# Designing a minibinder against galactose isomerase

How does a small protein grip a surface where greasy side chains lie among charged ones? This site on galactose isomerase spans strands, helices and a loop, and offers backbone groups, hydrophobic residues, acids and bases. Covering any polar group costs it contact with water, so a binder has to offer something in return.

Target sequence: MKIVVASDERTGLTDFVIKYLKDKGHKLTYLGDLIDKRKKWKWVDIGIEAAELVSKAKVDQGILFCWSGTGICMAANKVKGIRAASCWDSETTRLARKWDDANVLCMSLRATSEQVAKEIIDVWFLTKFDEESLDQAHKLDKMI

Starting binder, 83 residues: GREKLIELHEYLKREIAKFLKENPNHTAKEFISFVVDLMMKTKDPAISSIFLYVENGDEDLIVTINFRNKDGETLDITVEIPN

This is the structural model for those sequences.
Amino acid sequence: MKIVVASDERTGLTDFVIKYLKDKGHKLTYLGDLIDKRKKWKWVDIGIEAAELVSKAKVDQGILFCWSGTGICMAANKVKGIRAASCWDSETTRLARKWDDANVLCMSLRATSEQVAKEIIDVWFLTKFDEESLDQAHKLDKMI
Amino acid sequence: GREKLIELHEYLKREIAKFLKENPNHTAKEFISFVVDLMMKTKDPAISSIFLYVENGDEDLIVTINFRNKDGETLDITVEIPN
């Protein structure tokens, strides 16, 4: 799957997730501090730009990070066709996929361990959208 | 707006072509560092954003520089370099 990975700060967590996604065979596009730390990347800007890549089908999904995971999620959700979810555990992630058809995963740099991130990523790609939720989940696509 | 976007796009394409010609044995790190330096020196009120993103190919890196003006129009420069 083609995935945009973006963060306003490169950390050990982002490096772990990148390696894990590559080991799973995903093709990655990098944005933000993951490319070069010298340019001061702001979470609103990279959140919108990453979401634009998903919205324009240049990539299939996004996996984004900021400190709390909430700000970059808000930014991504300003882009038409984006259903970004801030996820902190497997069950929240399952429901974000199952009920919300989330196409952008957002995680907290502060609160997410490497093991929890692995569990979130595994559930994210394993969980299928429930077509009975279609009316509510995709209503968001029309709200912008 | 659009004229400045095109001028910047052509300028950066020329600077990148010059770097590639003058540095035929560059590393991927050297190229990315050059592009970041070039982007950081690029200040124009008509340009609202310049983004850099990098994709791993099989034997190369695909480096894209995206330019956006204040009207939301964009142009890209895409360069394939050895990894």

Every structure and every effect on binding here is a computational judgment of a predicted interface, not a measurement. Each candidate is made from the current lead and compared with it, beginning with the starting binder.

## 1. Y53F

Binder Y53, on the first strand, rests against target T29, L31 and L53. In which direction, if any, does Y53F move binding?

Downward: predicted binding deteriorates, and the starting binder stays. The candidate has no reliable modelled placement. Only a hydroxyl is removed, which suggests that this group matters, although the tyrosine's contacts do not show why.

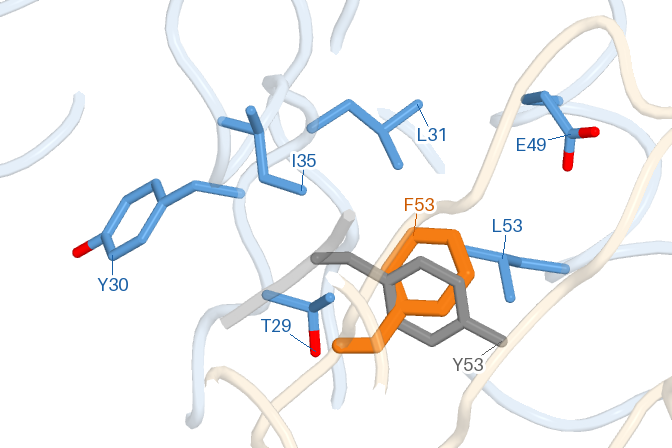
Y53F near target T29, L31 and L53, with the old side chain gray, the new one orange and target residues blue. Throughout, dashed lines are the polar contacts of just the one model drawn; some don't hold up in repeat predictions, and the text doesn't count them.

## 2. V36R, L52I and E55Y

Binder V36, on the second helix, touches target D36. On the first strand, L52 meets target I35, and E55 grazes target L28 and T29. What consequence do V36R, L52I and E55Y have?

Predicted binding becomes far weaker, and the set is dropped. No dependable pose emerges. Added bulk or altered branching may spoil the fit, but no single substitution can be blamed.

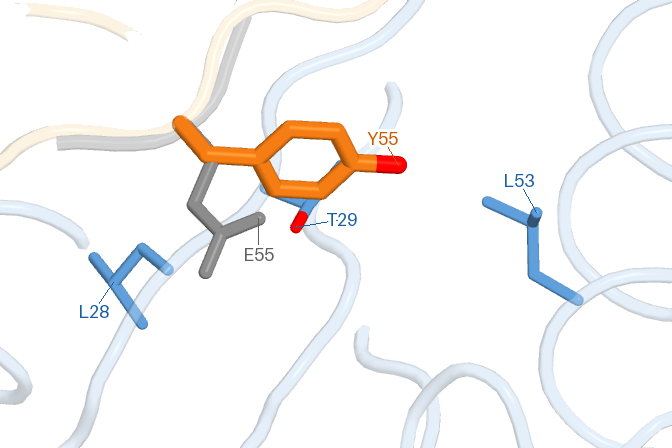
E55Y overlaid on the current lead's pose, with target L28, T29 and L53.

## 3. V36D, V54L and R68N

Binder V36 touches target D36, while V54 pairs its backbone with target Y30 and contacts Y30 and I35. Binder R68, on the second strand, forms a salt bridge with target E49 near target K56. Do V36D, V54L and R68N help or hurt?

Neither: predicted binding is about the same, so the current lead stays. Binder D36 meets target K39, L54 keeps the backbone bond, and N68 loses the salt bridge. The pose shifts, and target R38 trades its bonds to binder S33 and D37 for contact with binder K29. Gains and losses may cancel.

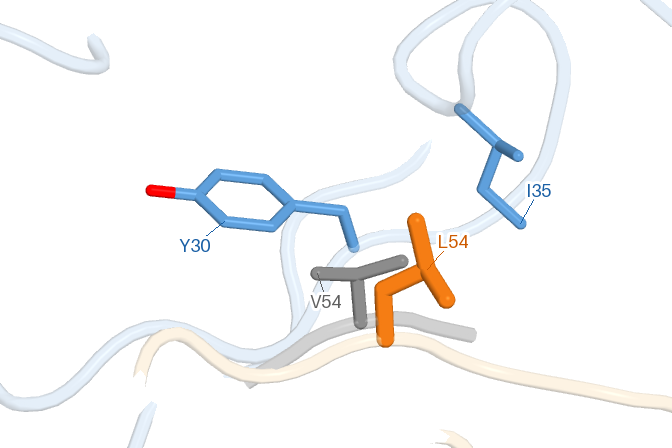
V54L with target Y30 and I35.

## 4. N66K

Binder N66, on the second strand, only just reaches target E49. What is the impact of N66K?

Computed binding strength is essentially unaffected, and the substitution is not kept. Binder K66 forms salt bridges with target E49 and E52, and binder R68 also engages E52. Repulsion from nearby target K56 and the cost of shedding water may offset these gains.

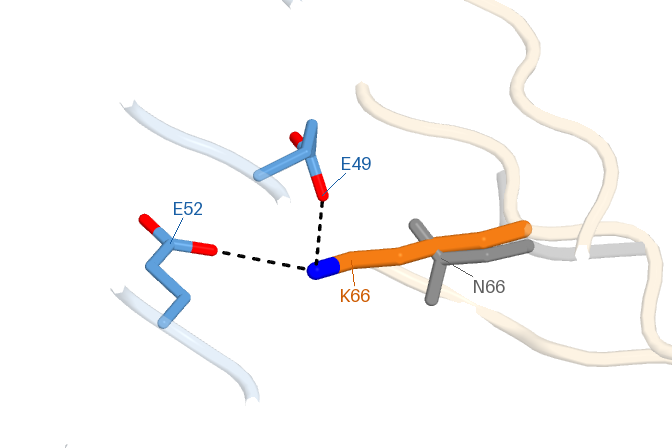
N66K with target E49 and E52.

## 5. F51N

Binder F51, on the first strand, lies against target W41, D45 and E49. Which way, if any, does F51N move binding?

Sharply downward in the prediction, so the current lead stays. The binder cannot be placed with confidence. A plausible reason is that a polar amide gives up nonpolar contact without finding hydrogen-bond partners.

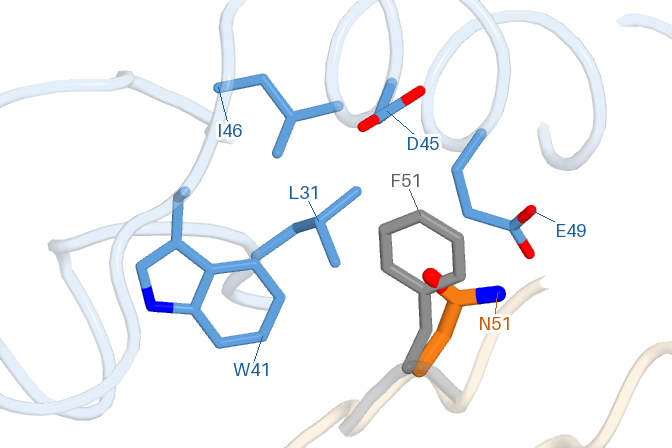
F51N overlaid on the current lead's pose, with target W41, D45 and E49.

## 6. V36Q, D37E and E55F

Binder V36 contacts target D36, its helix neighbour D37 forms a salt bridge with target R38, and binder E55 brushes target L28 and T29. What follows from V36Q, D37E and E55F?

Modelled binding becomes far weaker, with no trustworthy pose, and the set is discarded. Like candidate 2, this one lengthens residue 36 and makes residue 55 aromatic. Either could disturb the fit, as could the longer acid at 37.

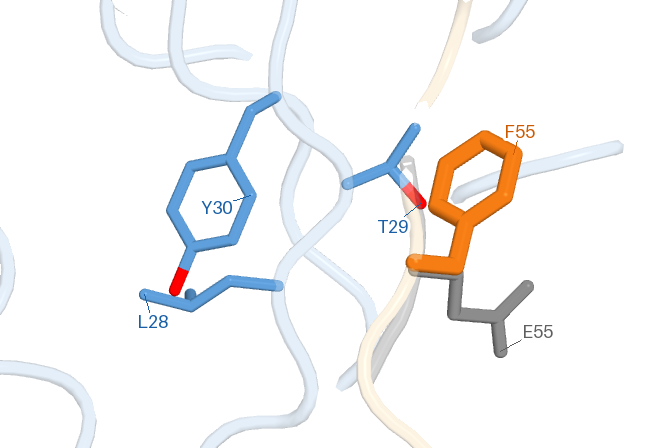
E55F overlaid on the current lead's pose, with target L28, T29 and Y30.

## 7. E30Q, F51A and N56G

Binder E30, on the second helix, has no lasting target contact. Binder F51 meets target W41, D45 and E49, and N56, on the first strand, hydrogen-bonds to target Y30. Do E30Q, F51A and N56G help or hurt?

They are predicted to hurt greatly and are not kept. The pose is uncertain. Removing a ring and a hydrogen-bonding side chain together, while glycine loosens the strand, may leave too little to hold it.

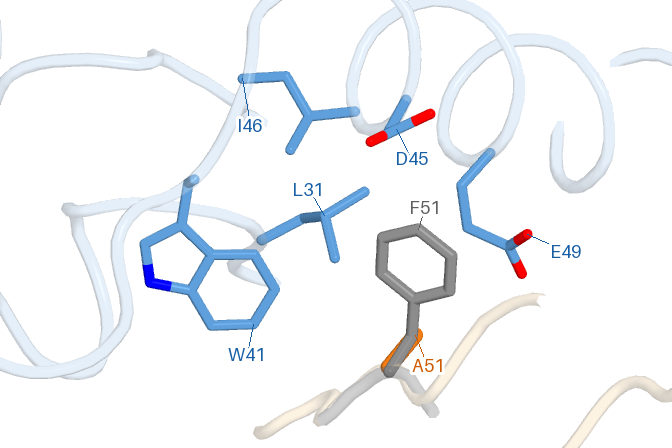
F51A overlaid on the current lead's pose, with target W41, D45 and E49.

## 8. D37F

Binder D37 pairs its charge with target R38. How does D37F affect binding strength?

Predicted strength decreases steeply, and the current lead stays. No reliable complex is modelled. The likely difficulty is that a bulky nonpolar ring replaces a compact polar partner for the arginine.

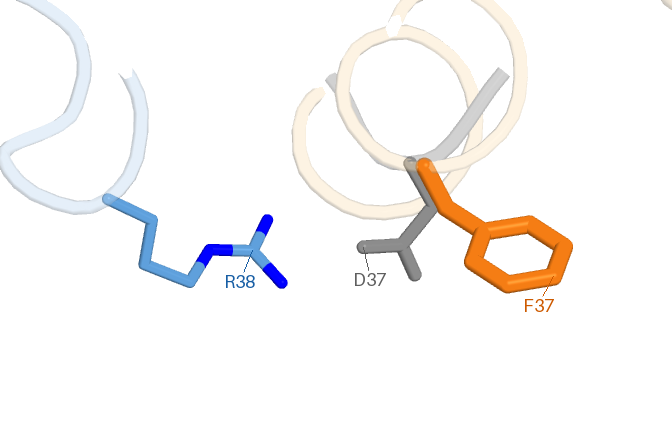
D37F overlaid on the current lead's pose, with target R38.

## 9. N56E

Binder N56 hydrogen-bonds to target Y30. In which direction, if any, does N56E move binding?

Upward: predicted binding improves greatly, and this candidate becomes the current lead. E56 keeps the hydrogen bond, lies against target Y30, and adds a salt bridge to target K22 and a backbone bond to target L28. The charge pair probably secures this end of the strand and helps the backbones align.

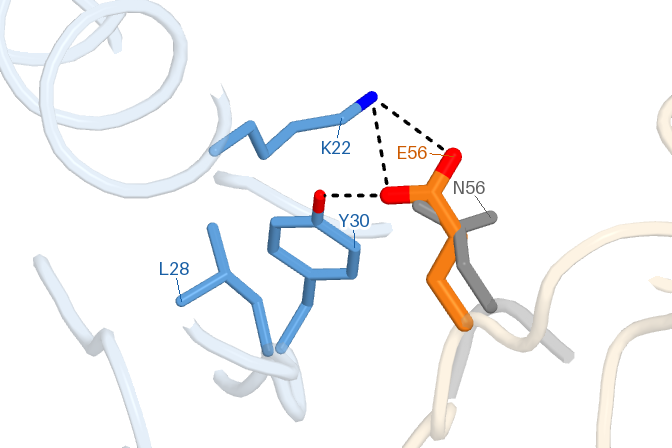
N56E with target K22, L28 and Y30.

## 10. S49N

Binder S49, on the first strand, makes no persistent contact with the target. What consequence does S49N have?

Essentially none: expected binding is unchanged, and the current lead stays. N49 finds no steady partner either, which probably explains the result.

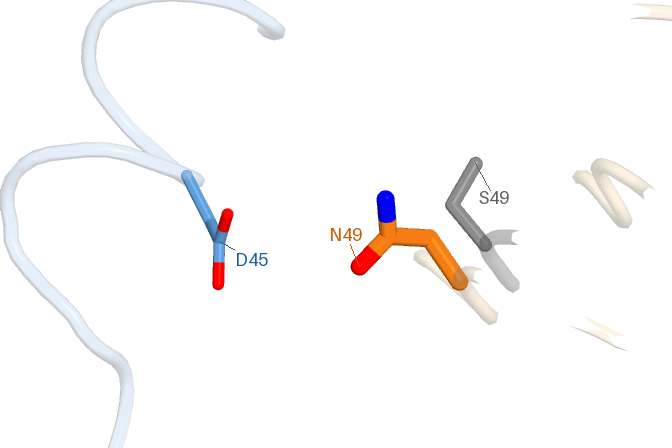
S49N with target D45.

## 11. Y53S, V54N and E56Q

Binder Y53 contacts target T29 and L53, and V54 meets target I35 and the backbone of Y30. Binder E56 engages target K22, L28 and Y30. Do Y53S, V54N and E56Q help or hurt?

They hurt predicted binding badly and are dropped. No convincing pose remains. The strand gives up both hydrophobic surface and its charge partner for target K22, and either loss could contribute.

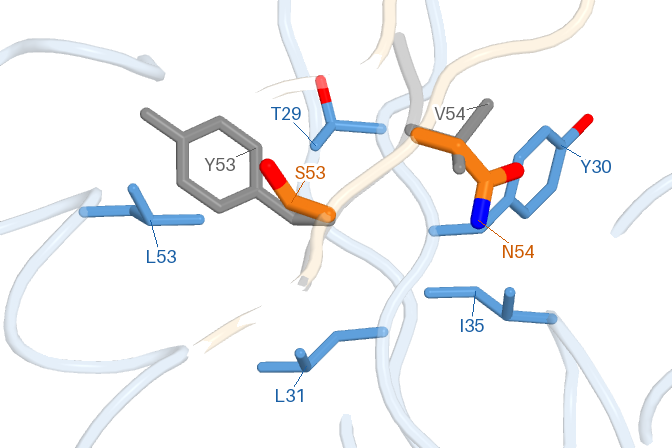
Y53S and V54N overlaid on the current lead's pose, with target T29, Y30, I35 and L53.

## 12. S33R, F51A and E56D

Binder S33, on the second helix, hydrogen-bonds to target R38. Binder F51 now touches target D45 and E49, and E56 engages target K22, L28 and Y30. What is the impact of S33R, F51A and E56D?

Predicted binding strength increases, and all three pass into the current lead. R33 keeps a backbone bond to target R38 and rests against it despite their like charges. A51 still touches target E49, and D56 preserves the glutamate's interactions. Binder V36, L52 and Y53 gain contact with target K39, W41 and L31, respectively.

The smaller side chains may let the surfaces settle together, though the credit cannot be divided. F51A also appears in candidate 7, a reminder that a group's result is no verdict on each member.

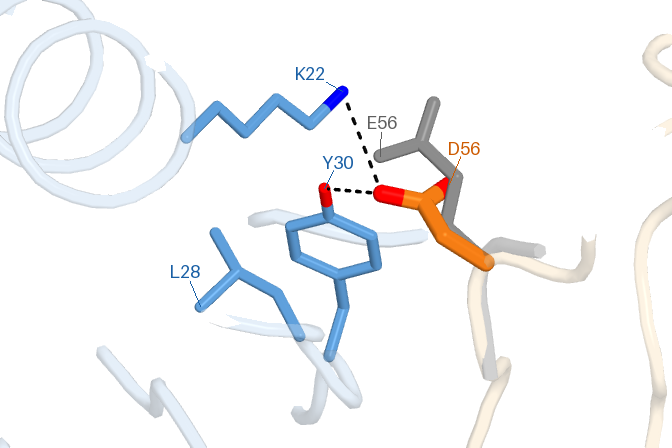
E56D with target K22, L28 and Y30.

## 13. L12F, S49N and N66K

Binder L12, on the first helix, has no steady target contact, and in the current lead neither does S49 or N66. Which way, if any, do L12F, S49N and N66K move binding?

Upward: modelled binding improves, making this the current lead. N49 touches target D45, and K66 forms salt bridges with target E49 and E52, though near target K56. Binder M39 gains contact with target K39 and W41, and binder R68 pairs with target E49. F12 has no steady target partner.

S49N and N66K each change little alone in earlier backgrounds. They may cooperate or depend on the intervening substitutions, or F12 may act through the fold.

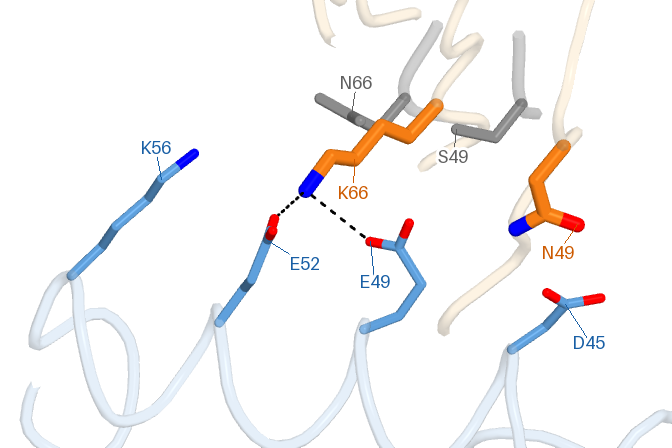
N66K and S49N with target D45, E49, E52 and K56.

## 14. M40K, L52F and D56Y

Binder M40, on the second helix, touches target K39. Binder L52 sits against target I35 and W41, and D56 engages target K22, L28 and Y30. What follows from M40K, L52F and D56Y?

Predicted binding becomes far weaker, and the current lead stays. K40 loses target K39 and merely skims R38, while F52 keeps the leucine's partners. Y56 retains the backbone bond and ring contact but loses the salt bridge to target K22 and the hydrogen bond to Y30. Losing the acid and placing lysine beside a basic loop are both plausible causes.

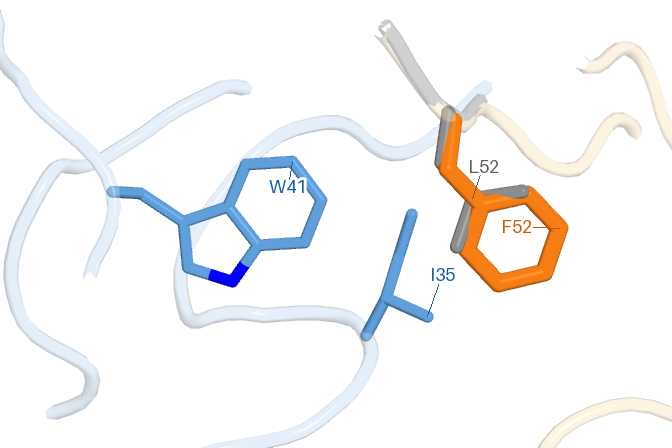
L52F with target I35 and W41.

## 15. L52I, E55K and K66H

Binder L52 contacts target I35 and W41, E55 grazes target L28 and T29, and K66 pairs with target E49 and E52. Do L52I, E55K and K66H help or hurt?

They are computed to hurt greatly and are not kept. I52 loses target I35, K55 stays peripheral, and H66 gives up the salt bridges. Poorer packing and charge pairing probably outweigh a new hydrogen bond from binder N49 to target E49.

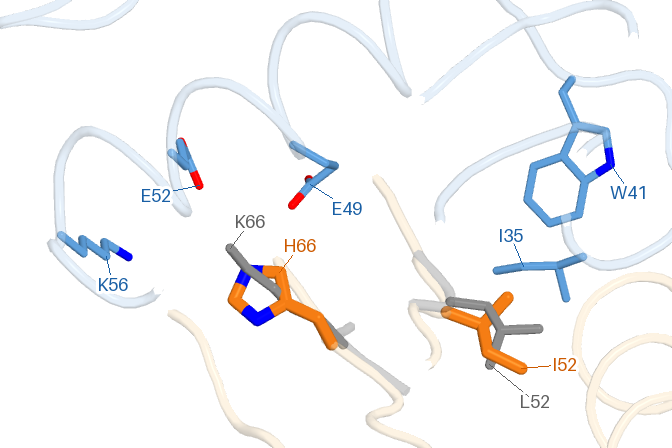
L52I and K66H with target I35, W41, E49 and E52.

## 16. L52D

Binder L52 nestles against target I35 and W41. How does L52D affect binding strength?

Predicted strength falls sharply, and leucine stays. The candidate has no dependable pose. Aspartate probably pays heavily for leaving water to face hydrophobic side chains that cannot balance its charge.

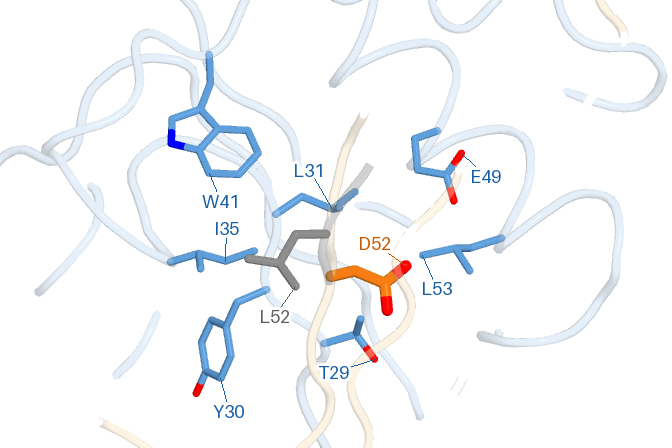
L52D with target residues including I35 and W41.

## 17. D37T, A51G and E55I

Binder D37 forms a salt bridge with target R38, A51 touches target E49, and E55 brushes target L28 and T29. In which direction, if any, do D37T, A51G and E55I move binding?

There is no clear predicted change, so the current lead stays. T37 hydrogen-bonds to target R38, which binder M40 now also touches, and I55 meets target T29. G51 scarcely reaches target E49, and binder K66 loses its salt bridges. The exchanges appear to balance.

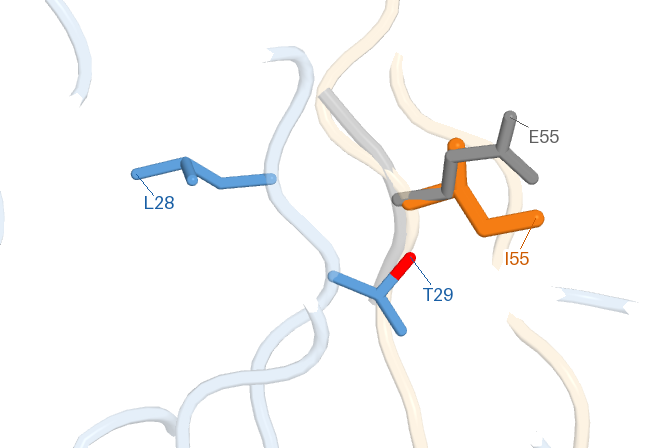
E55I with target L28 and T29.

## 18. R68Y

Binder R68 forms salt bridges with target E49 and E52. What consequence does R68Y have?

Little or none for predicted binding, and arginine stays. Y68 hydrogen-bonds to target E49, while binder K66 loses its link to target E52. These charge pairs may contribute little net energy, perhaps because water competes for them.

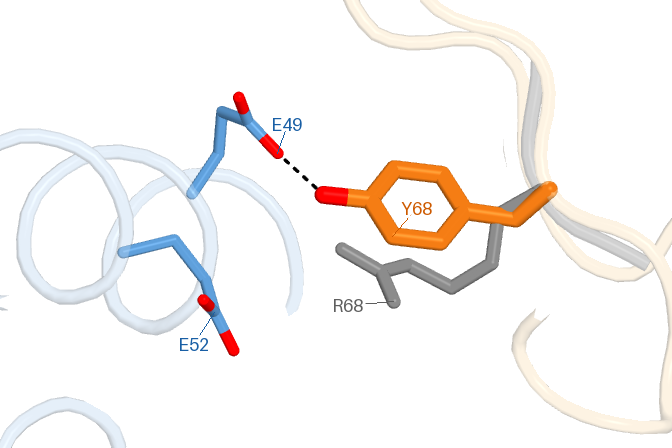
R68Y with target E49 and E52.

## What the predictions favor

The best design overall is candidate 13: GREKLIELHEYFKREIAKFLKENPNHTAKEFIRFVVDLMMKTKDPAISNIALYVEDGDEDLIVTIKFRNKDGETLDITVEIPN

It carries L12F, S33R, S49N, F51A, N56D and N66K. Its interface is confidently modelled, and its predicted binding is far better than that of the starting binder.

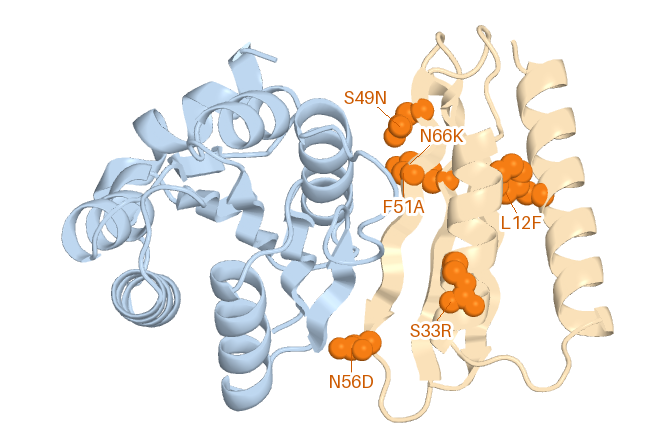
The final complex, with the target pale blue, the binder pale orange and side chains that differ from the start as orange spheres.

The predictions favor a first strand that pairs its backbone with target Y30 and L28 through binder positions 54 and 56. The clearest gain comes from an acid at 56, where either glutamate or aspartate reaches target K22. Alongside it, they favor leucine at 52 against target I35 and W41, tyrosine at 53 against target T29, L31 and L53, and an aliphatic residue at 54. Position 51 can be small in a suitable background.

On the second helix, the models favor a compact polar partner for target R38 at binder 37, with R33, V36, M39 and M40 covering the target loop. Basic residues at binder 66 and 68 complement target E49 and E52, though their salt bridges appear dispensable.

The predictions argue against aspartate at binder 52, asparagine at 51, and phenylalanine at 37 or 53. Aromatic residues at 55 and loss of the acid at 56 also look unfavorable, although that evidence comes from grouped substitutions.